# Fitting a minibinder to a Eubacteriales dUTPase

How does a small helical protein grip a surface that is greasy in some places and charged in others? This site on a Eubacteriales dUTPase mixes aromatic and aliphatic side chains with acids, bases and exposed loop backbone. A binder has to cover the nonpolar parts while replacing the water it strips from the polar ones.

The target sequence: MYHIAKLYQNEEKRLASSGEEIFSRQFFDKALLNFMSQLGMLYQTLSRKANRKELMGAYVNGFKGILTIGVALHCQEDISEPEIGSDRPLSEQVFFELYEKCNVLTYTLKDSAFYSLFSSYLALGKMLGLNFDDISYVYYEEKD

The starting 66-residue minibinder: MTAEEAREFDRILDRMSEDELERLIAELRRRIDAVTDAEERDALIAMLLMAKYRLRKARRRRAARQ

Backbone model:
């Protein structure tokens, strides 16, 4: 069962209380660059065939990063469970497409570009065999 | 844009209705698409993010009253 909207609202509340200027261009840029970095680290974890715990940890770091991007973009609709429709096998092309969507978001600054990126990141989690209940558990365990 | 300019703009945004914020956001997006000067584009993007922040807060306050 997905509670993505609650995770997003929790992250938004946390960041609003942090003293960060979450409305700034700099905050958005940092959030996006951090996610791109986490995406690269996730690929490295997969490439070196790390164990499931390390893979889940790397994925959750990227998941926190993408929620931060959504907060920094101030998306106007609540983030809900997106349609996950990818049935194709995992490949490096999936990572190239995620980076392409990051670039589209950088140039457009549109909520729709974020939702597309987020949907693709969730699809990657499914391709990796990670279920959302486990992702949510690890998210809350590592929240601090 | 300077910290003082940002604070003044934020005060203006805080007084705007949701409809006014939506129209402002649409206008800012048009200006961002048309602008060629990088420094001007960066300022417009900063304004866009500030306006989106205020619109989201306004929508959240309205939803909470229900």
């Amino acid at each position: 069962m997905y509670h993505i909207a609650k995770l997003y609202q929790n992250e938004e509340k946390r960041l609003a209380s942090s003293g960060e200027e979450i409305f700034s261009r700099q905050f958005f840029d940092k959030a996006l660059l951090n996610f791109m970095s986490q995406l690269g680290m996730l690929y490295q974890t997969l490439s070196r065939k790390a164990n499931r715990k390390e893979l889940m940890g790397a994925y959750v770091n990227g998941f926190k990063g993408i929620l931060t991007i959504g907060v920094a973009l101030h998306c106007q609709e609540d983030i809900s469970e997106p349609e996950i429709g990818s049935d194709r096998p995992l490949s490096e092309q999936v990572f190239f497409e995620l980076y392409e969507k990051c670039n589209v978001l950088t140039y457009t600054l549109k909520d729709s570009a974020f939702y597309s990126l987020f949907s693709s990141y969730l699809a990657l989690g499914k391709m990796l065999g990670l279920n959302f209940d486990d992702i949510s558990y690890v998210y809350y365990e590592e929240k601090d | 844009m300077t910290a003082e300019e940002a604070r003044e703009f934020d005060r203006i945004l805080d007084r705007m209705s949701e409809d006014e914020l939506e129209r402002l956001i649409a206008e800012l997006r048009r200006r961002i698409d048309a602008v060629t000067d990088a420094e001007e584009r960066d300022a417009l993007i900063a304004m866009l993010l500030m306006a989106k922040y205020r619109l989201r807060k306004a929508r959240r306050r309205r939803a909470a009253r229900q």

All structures and binding changes here come from computation, not experiment. Each variant is made from, and compared with, the current lead, which at first is the starting design.

## p.Arg29Glu

Q: Arg29, in the binder's second helix, hydrogen-bonds to the backbone of target Thr108 and Leu109 and rests against Lys110. What does reversing its charge do?

A: Predicted binding is much weaker, and no reliable pose emerges. Glutamate cannot donate hydrogen bonds to backbone carbonyls, which may explain the loss.

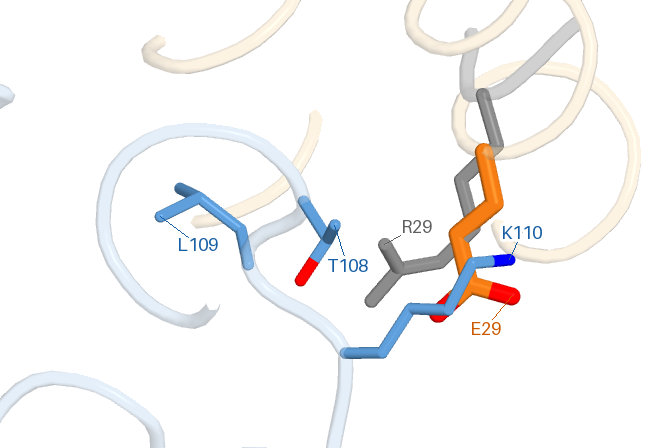
Binder p.Arg29Glu, with the old side chain in gray, the new in orange, and target Thr108, Leu109 and Lys110 in blue. Here and below, any dashes link polar atoms that lie close in one sampled model; the text follows the consensus of the predictions, so the two can differ.

## p.Ile45Val

Q: Ile45, in the binder's third helix, lies against target Arg25 and Leu109. What happens with one carbon fewer?

A: The mutation is predicted to be helpful, and this variant becomes the current lead. Valine keeps both partners, while binder Arg56 loses touch with target Tyr8. The contacts don't explain the gain.

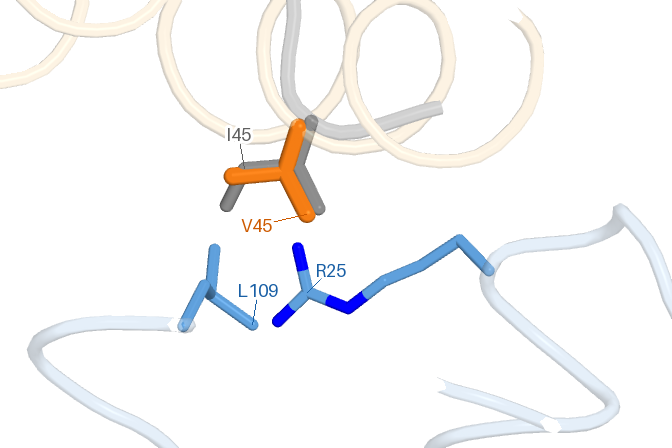
Binder p.Ile45Val beside target Arg25 and Leu109.

## p.Lys52Asn

Q: Binder Lys52, also in the third helix, forms a salt bridge with target Asp111, hydrogen-bonds to the Leu73 backbone and touches Leu73 and His74. Its own backbone bonds to target Gln76. How does asparagine compare?

A: It underperforms badly in silico, leaving the binder's placement uncertain. A short, neutral amide probably cannot replace lysine's reach and charge.

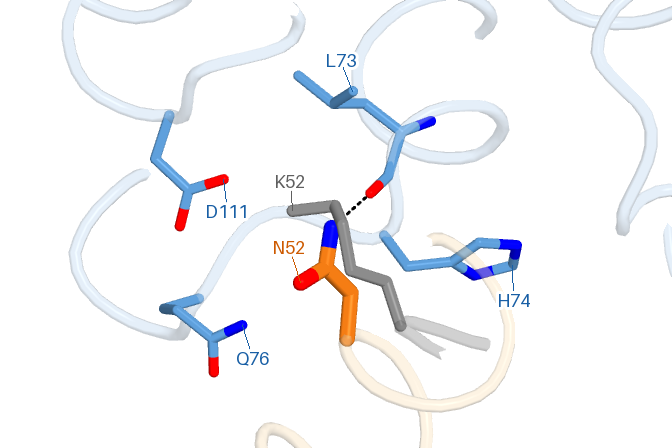
Binder p.Lys52Asn with target Leu73, His74, Gln76 and Asp111.

## p.Ser17Asn

Q: Ser17 sits in a binder loop without lasting target contact. What does asparagine do here?

A: The swap is predicted to be harmless but no help, and it is not kept. Asparagine likewise finds no steady partner.

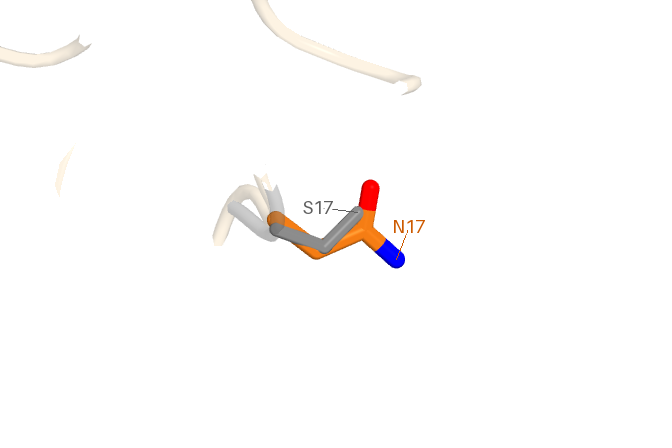
Binder p.Ser17Asn, with no target residue near enough to draw.

## p.Tyr53His

Q: Binder Tyr53, in the third helix, nestles against target Ile22, Phe23 and His74. What if its ring becomes an imidazole?

A: The predicted effect is strongly negative, with no dependable pose. Smaller and more polar, histidine probably covers this largely nonpolar patch poorly.

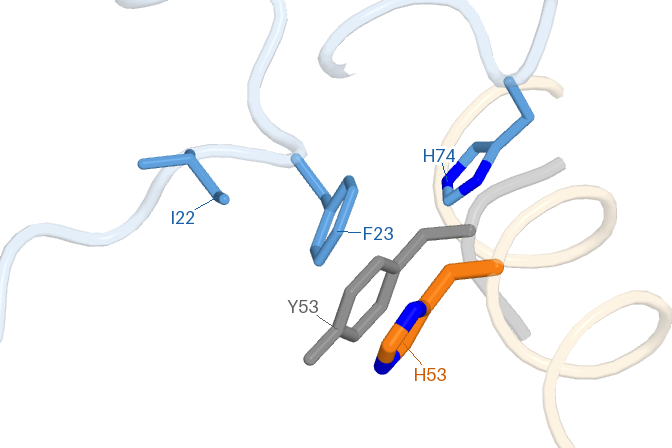
Binder p.Tyr53His with target Ile22, Phe23 and His74.

## p.Leu48Lys/p.Leu55Phe

Q: Along the binder's third helix, Leu48 touches target Leu109 and Leu55 touches target Gln76. What comes of adding charge to one and bulk to the other?

A: The pair is predicted to be very harmful, and the complex cannot be modelled with confidence. A charge beside leucine or a crowded ring could each be responsible.

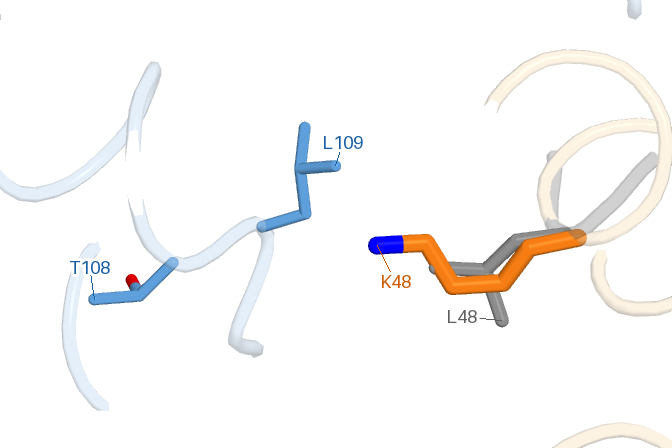
Binder p.Leu48Lys, overlaid on the earlier design's pose, with target Thr108 and Leu109.

## p.Val45Ala

Q: Binder Val45 contacts target Arg25 and Leu109. What if it shrinks again?

A: Predicted binding is about the same, and valine stays. Alanine reaches only Arg25, suggesting that this position's contact with Leu109 adds little.

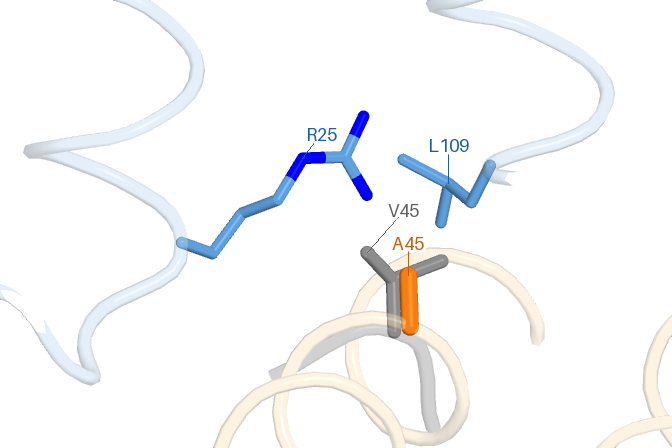
Binder p.Val45Ala beside target Arg25 and Leu109.

## p.Asp42Asn/p.Leu49Ile

Q: In the third helix, binder Asp42 pairs with the charge of target Arg25, while binder Leu49 sits against target Arg25, Phe28 and Leu73. How do two chemically close replacements fare?

A: The variant underperforms by a wide margin in silico and has no trustworthy pose. Asparagine removes a charge and isoleucine branches nearer the backbone, but their effects cannot be separated.

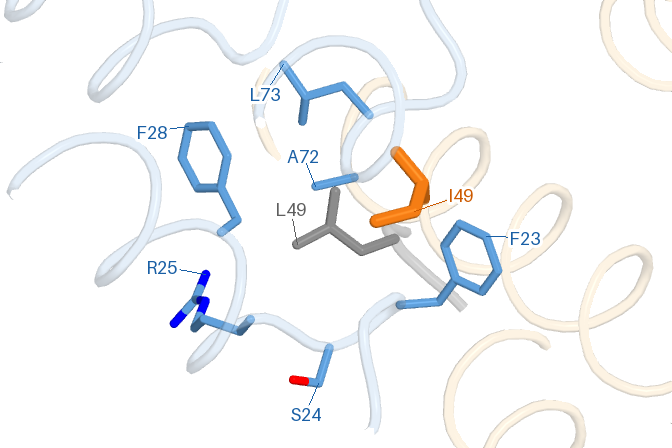
Binder p.Leu49Ile among target Phe23, Arg25, Phe28 and Leu73.

## p.Arg56Glu

Q: Binder Arg56, further along that helix, forms salt bridges with target Glu12 and Asp78, touches His74 and hydrogen-bonds to the Cys75 backbone. What does an acid do here?

A: Predicted binding is far weaker. Glutamate only grazes His74 and the binder shifts, with its Arg29 and Arg60 finding new salt bridges while its Arg29 and Arg41 lose bonds to target backbone. Repulsion from the target's acids is the likely cause.

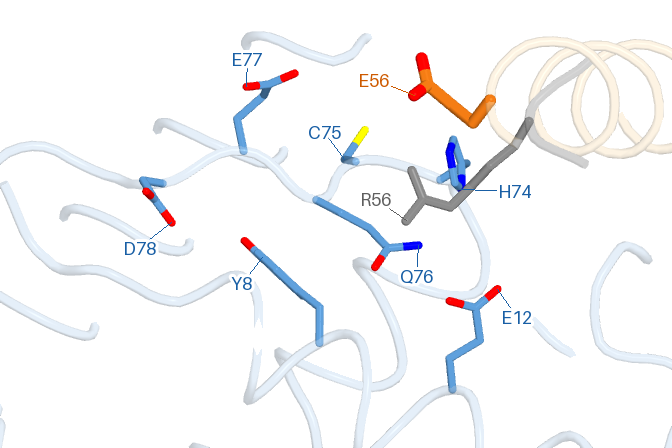
Binder p.Arg56Glu with target Glu12, His74, Cys75 and Asp78.

## p.Arg41Lys/p.Leu49Glu

Q: Binder Arg41, in the third helix, bonds to the backbone of target Tyr107 and sits near the similarly charged Arg25. Binder Leu49 meets target Arg25, Phe28 and Leu73. What happens when they become lysine and glutamate?

A: The combination is predicted to be severely harmful, with no clear binding arrangement. Burying a carboxylate among nonpolar groups is a plausible cost, though Lys41 may contribute.

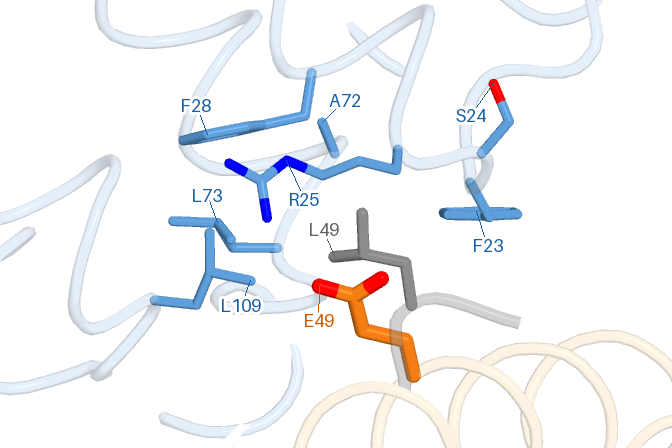
Binder p.Leu49Glu among target Phe23, Arg25, Phe28, Leu73 and Leu109.

## p.Leu55Ile

Q: Binder Leu55 leans on target Gln76. Does moving its branch point matter?

A: Yes, the predicted effect is large and negative. Isoleucine hardly reaches Gln76. Binder Leu49 and Met50 gain contact with target Phe23, but the links from binder Arg41 to target Tyr107 and from binder Asp42 to target Arg25 disappear. Branching beside the backbone may alter how the helix sits, though the contacts don't explain so large a loss.

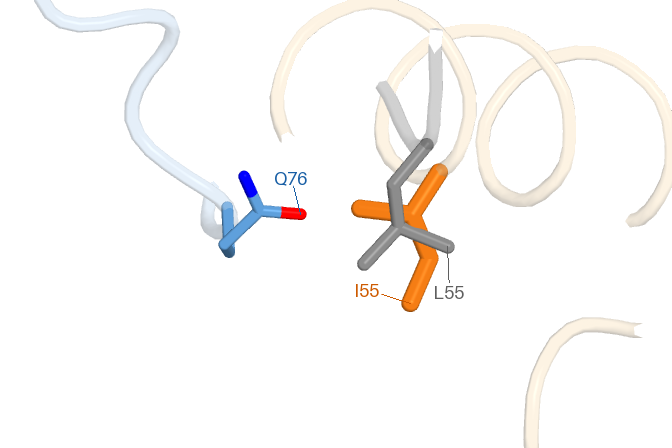
Binder p.Leu55Ile beside target Gln76.

## p.Val45Thr/p.Tyr53Phe

Q: Binder Val45 touches target Arg25 and Leu109, and binder Tyr53 touches target Ile22, Phe23 and His74. What if the first gains a hydroxyl and the second loses one?

A: Predicted binding is weaker. Thr45 gives up Leu109, Phe53 gives up Ile22, and binder Asp42 trades its salt bridge for a hydrogen bond to target Gln26. Added polarity at 45 or shorter reach at 53 could account for the decline.

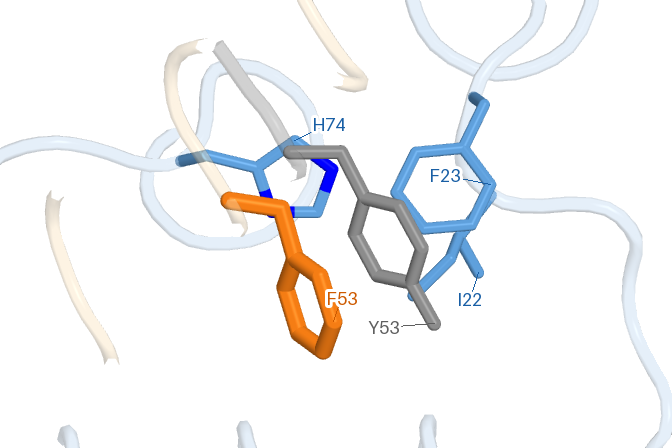
Binder p.Tyr53Phe with target Ile22, Phe23 and His74.

## p.Arg56Glu/p.Arg59Leu

Q: Binder Arg56 engages target Glu12, His74, Cys75 and Asp78. One turn on, binder Arg59 hydrogen-bonds to target Gln76. What follows from replacing both?

A: This variant greatly underperforms in silico and yields no convincing pose. Glu56 was damaging alone, so the cost of Leu59 is unknown.

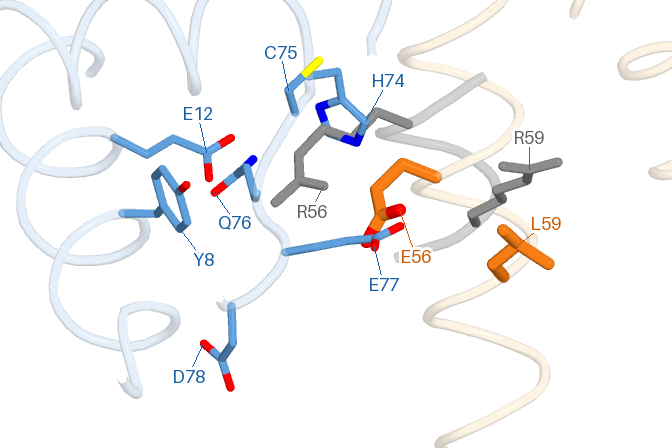
Binder p.Arg56Glu/p.Arg59Leu with target Tyr8, Glu12 and His74 through Asp78.

## p.Ser17Asn/p.Arg29Tyr

Q: Binder Ser17 has no steady partner, while binder Arg29 bonds to the backbone of target Thr108 and Leu109 and touches Lys110. How do asparagine and tyrosine fare together?

A: The variant outperforms the current lead in silico and replaces it, carrying both mutations forward. Tyr29 hydrogen-bonds to the Leu109 backbone and lies against Leu109 and Lys110. Asn17 remains unengaged and was neutral alone, so tyrosine probably supplies the gain. Unlike glutamate, it can donate a hydrogen bond, and it adds a broad ring.

Elsewhere, binder Leu49 gains target Phe23, Ser24 and His74. The binder also sheds its Arg41 hydrogen bond, Asp42 salt bridge and Leu48 contact, which suggests these are dispensable.

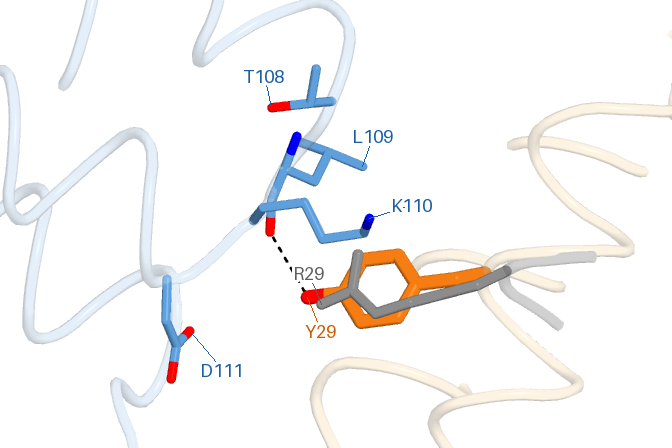
Binder p.Arg29Tyr with target Thr108, Leu109, Lys110 and Asp111.

## p.Arg56Lys

Q: Binder Arg56 now pairs with target Glu12 and bonds to the Cys75 backbone, while its own backbone bonds to Gln76. What does a different cation do?

A: Predicted binding is stronger, making this the current lead. Lysine keeps Glu12 and Gln76, drops Cys75, hydrogen-bonds to target Tyr8 and touches Glu77. Binder Arg59 and Arg60 also settle against target Gln76 and Glu77, respectively. A slimmer positive group may let its neighbours fit better.

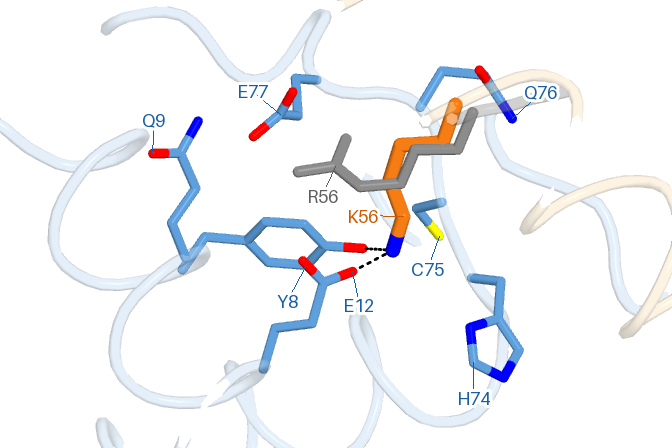
Binder p.Arg56Lys with target Tyr8, Glu12, Cys75, Gln76 and Glu77.

## p.Leu49Ala

Q: Binder Leu49 now sits among target Phe23, Ser24, Leu73 and His74. What happens when it is trimmed to a methyl group?

A: The mutation is predicted to be highly harmful. Alanine retains only Phe23, binder Lys52 and Leu55 lose target Gln76, and binder Lys56 loses target Tyr8. Leucine's bulk probably seats this whole stretch of helix.

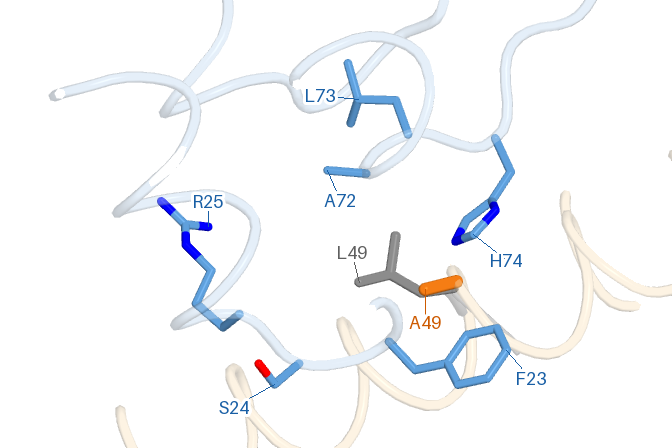
Binder p.Leu49Ala among target Phe23, Ser24, Leu73 and His74.

## p.Arg60Lys

Q: Binder Arg60, late in the third helix, forms salt bridges with target Glu12 and Glu77. How does lysine compare here?

A: The predicted effect is negative, so arginine stays. Lysine holds only Glu12, and binder Lys56 also loses Glu77 while gaining a bond to the target's Cys75 backbone. Arginine's wider tip seems better able to span both acids.

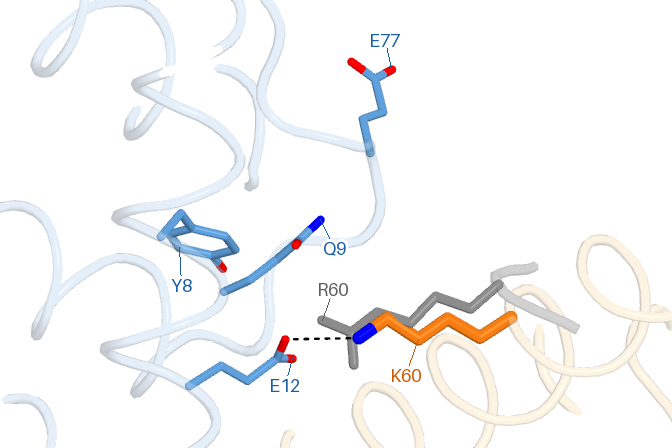
Binder p.Arg60Lys with target Tyr8, Gln9, Glu12 and Glu77.

## p.Glu20Ala

Q: Glu20, in the binder's second helix, makes no persistent target contact. Does removing its charge register?

A: Predicted binding is essentially unchanged, and glutamate is retained. Alanine also stays clear of the target, the likely reason it makes no difference.

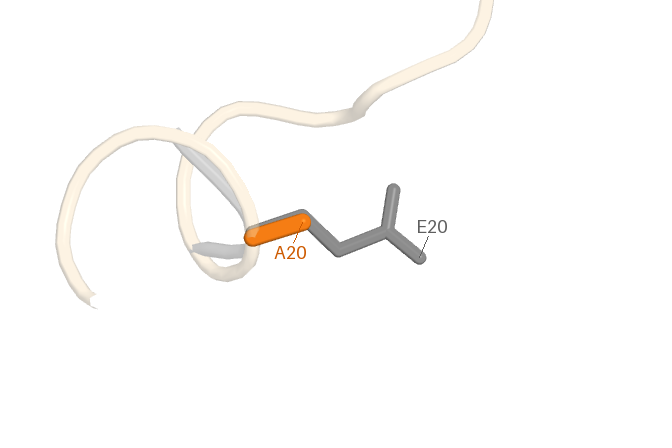
Binder p.Glu20Ala, with no target residue near enough to draw.

## The design with p.Ser17Asn/p.Arg29Tyr/p.Ile45Val/p.Arg56Lys

The best design overall carries these four mutations, and its predicted binding is far stronger than that of the starting design.

Its sequence: MTAEEAREFDRILDRMNEDELERLIAELYRRIDAVTDAEERDALVAMLLMAKYRLKKARRRRAARQ

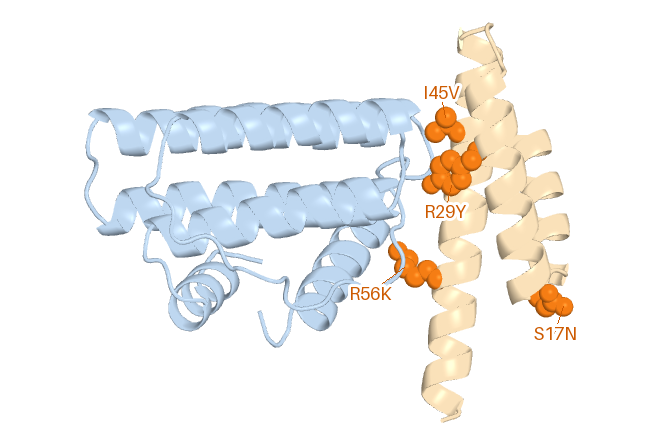
The whole final complex, with the target in pale blue, the binder in pale orange and side chains that differ from the start as orange spheres.

## What this target wants from a binder

The predictions favor a helix with a nonpolar centre and a positive end. At the centre, binder Leu49 and Tyr53 cover target Phe23 and His74, while binder Lys52 reaches target Asp111 and the Leu73 backbone. Against target Gln76, position 55 does much better with leucine than isoleucine. Near target Glu12 and Glu77, the preferred cation depends on position: lysine at binder 56, arginine at 60.

On the binder's second helix, position 29 appears to need a hydrogen-bond donor for the backbone of target Leu109, with tyrosine the best of those tried. Valine or alanine suffices at binder 45, and positions 17 and 20 seem to matter little.

The predictions argue against acids at binder 29 and 56, a short neutral residue at 52, histidine at 53, and shrinking Leu49 or, less certainly, giving it a charge.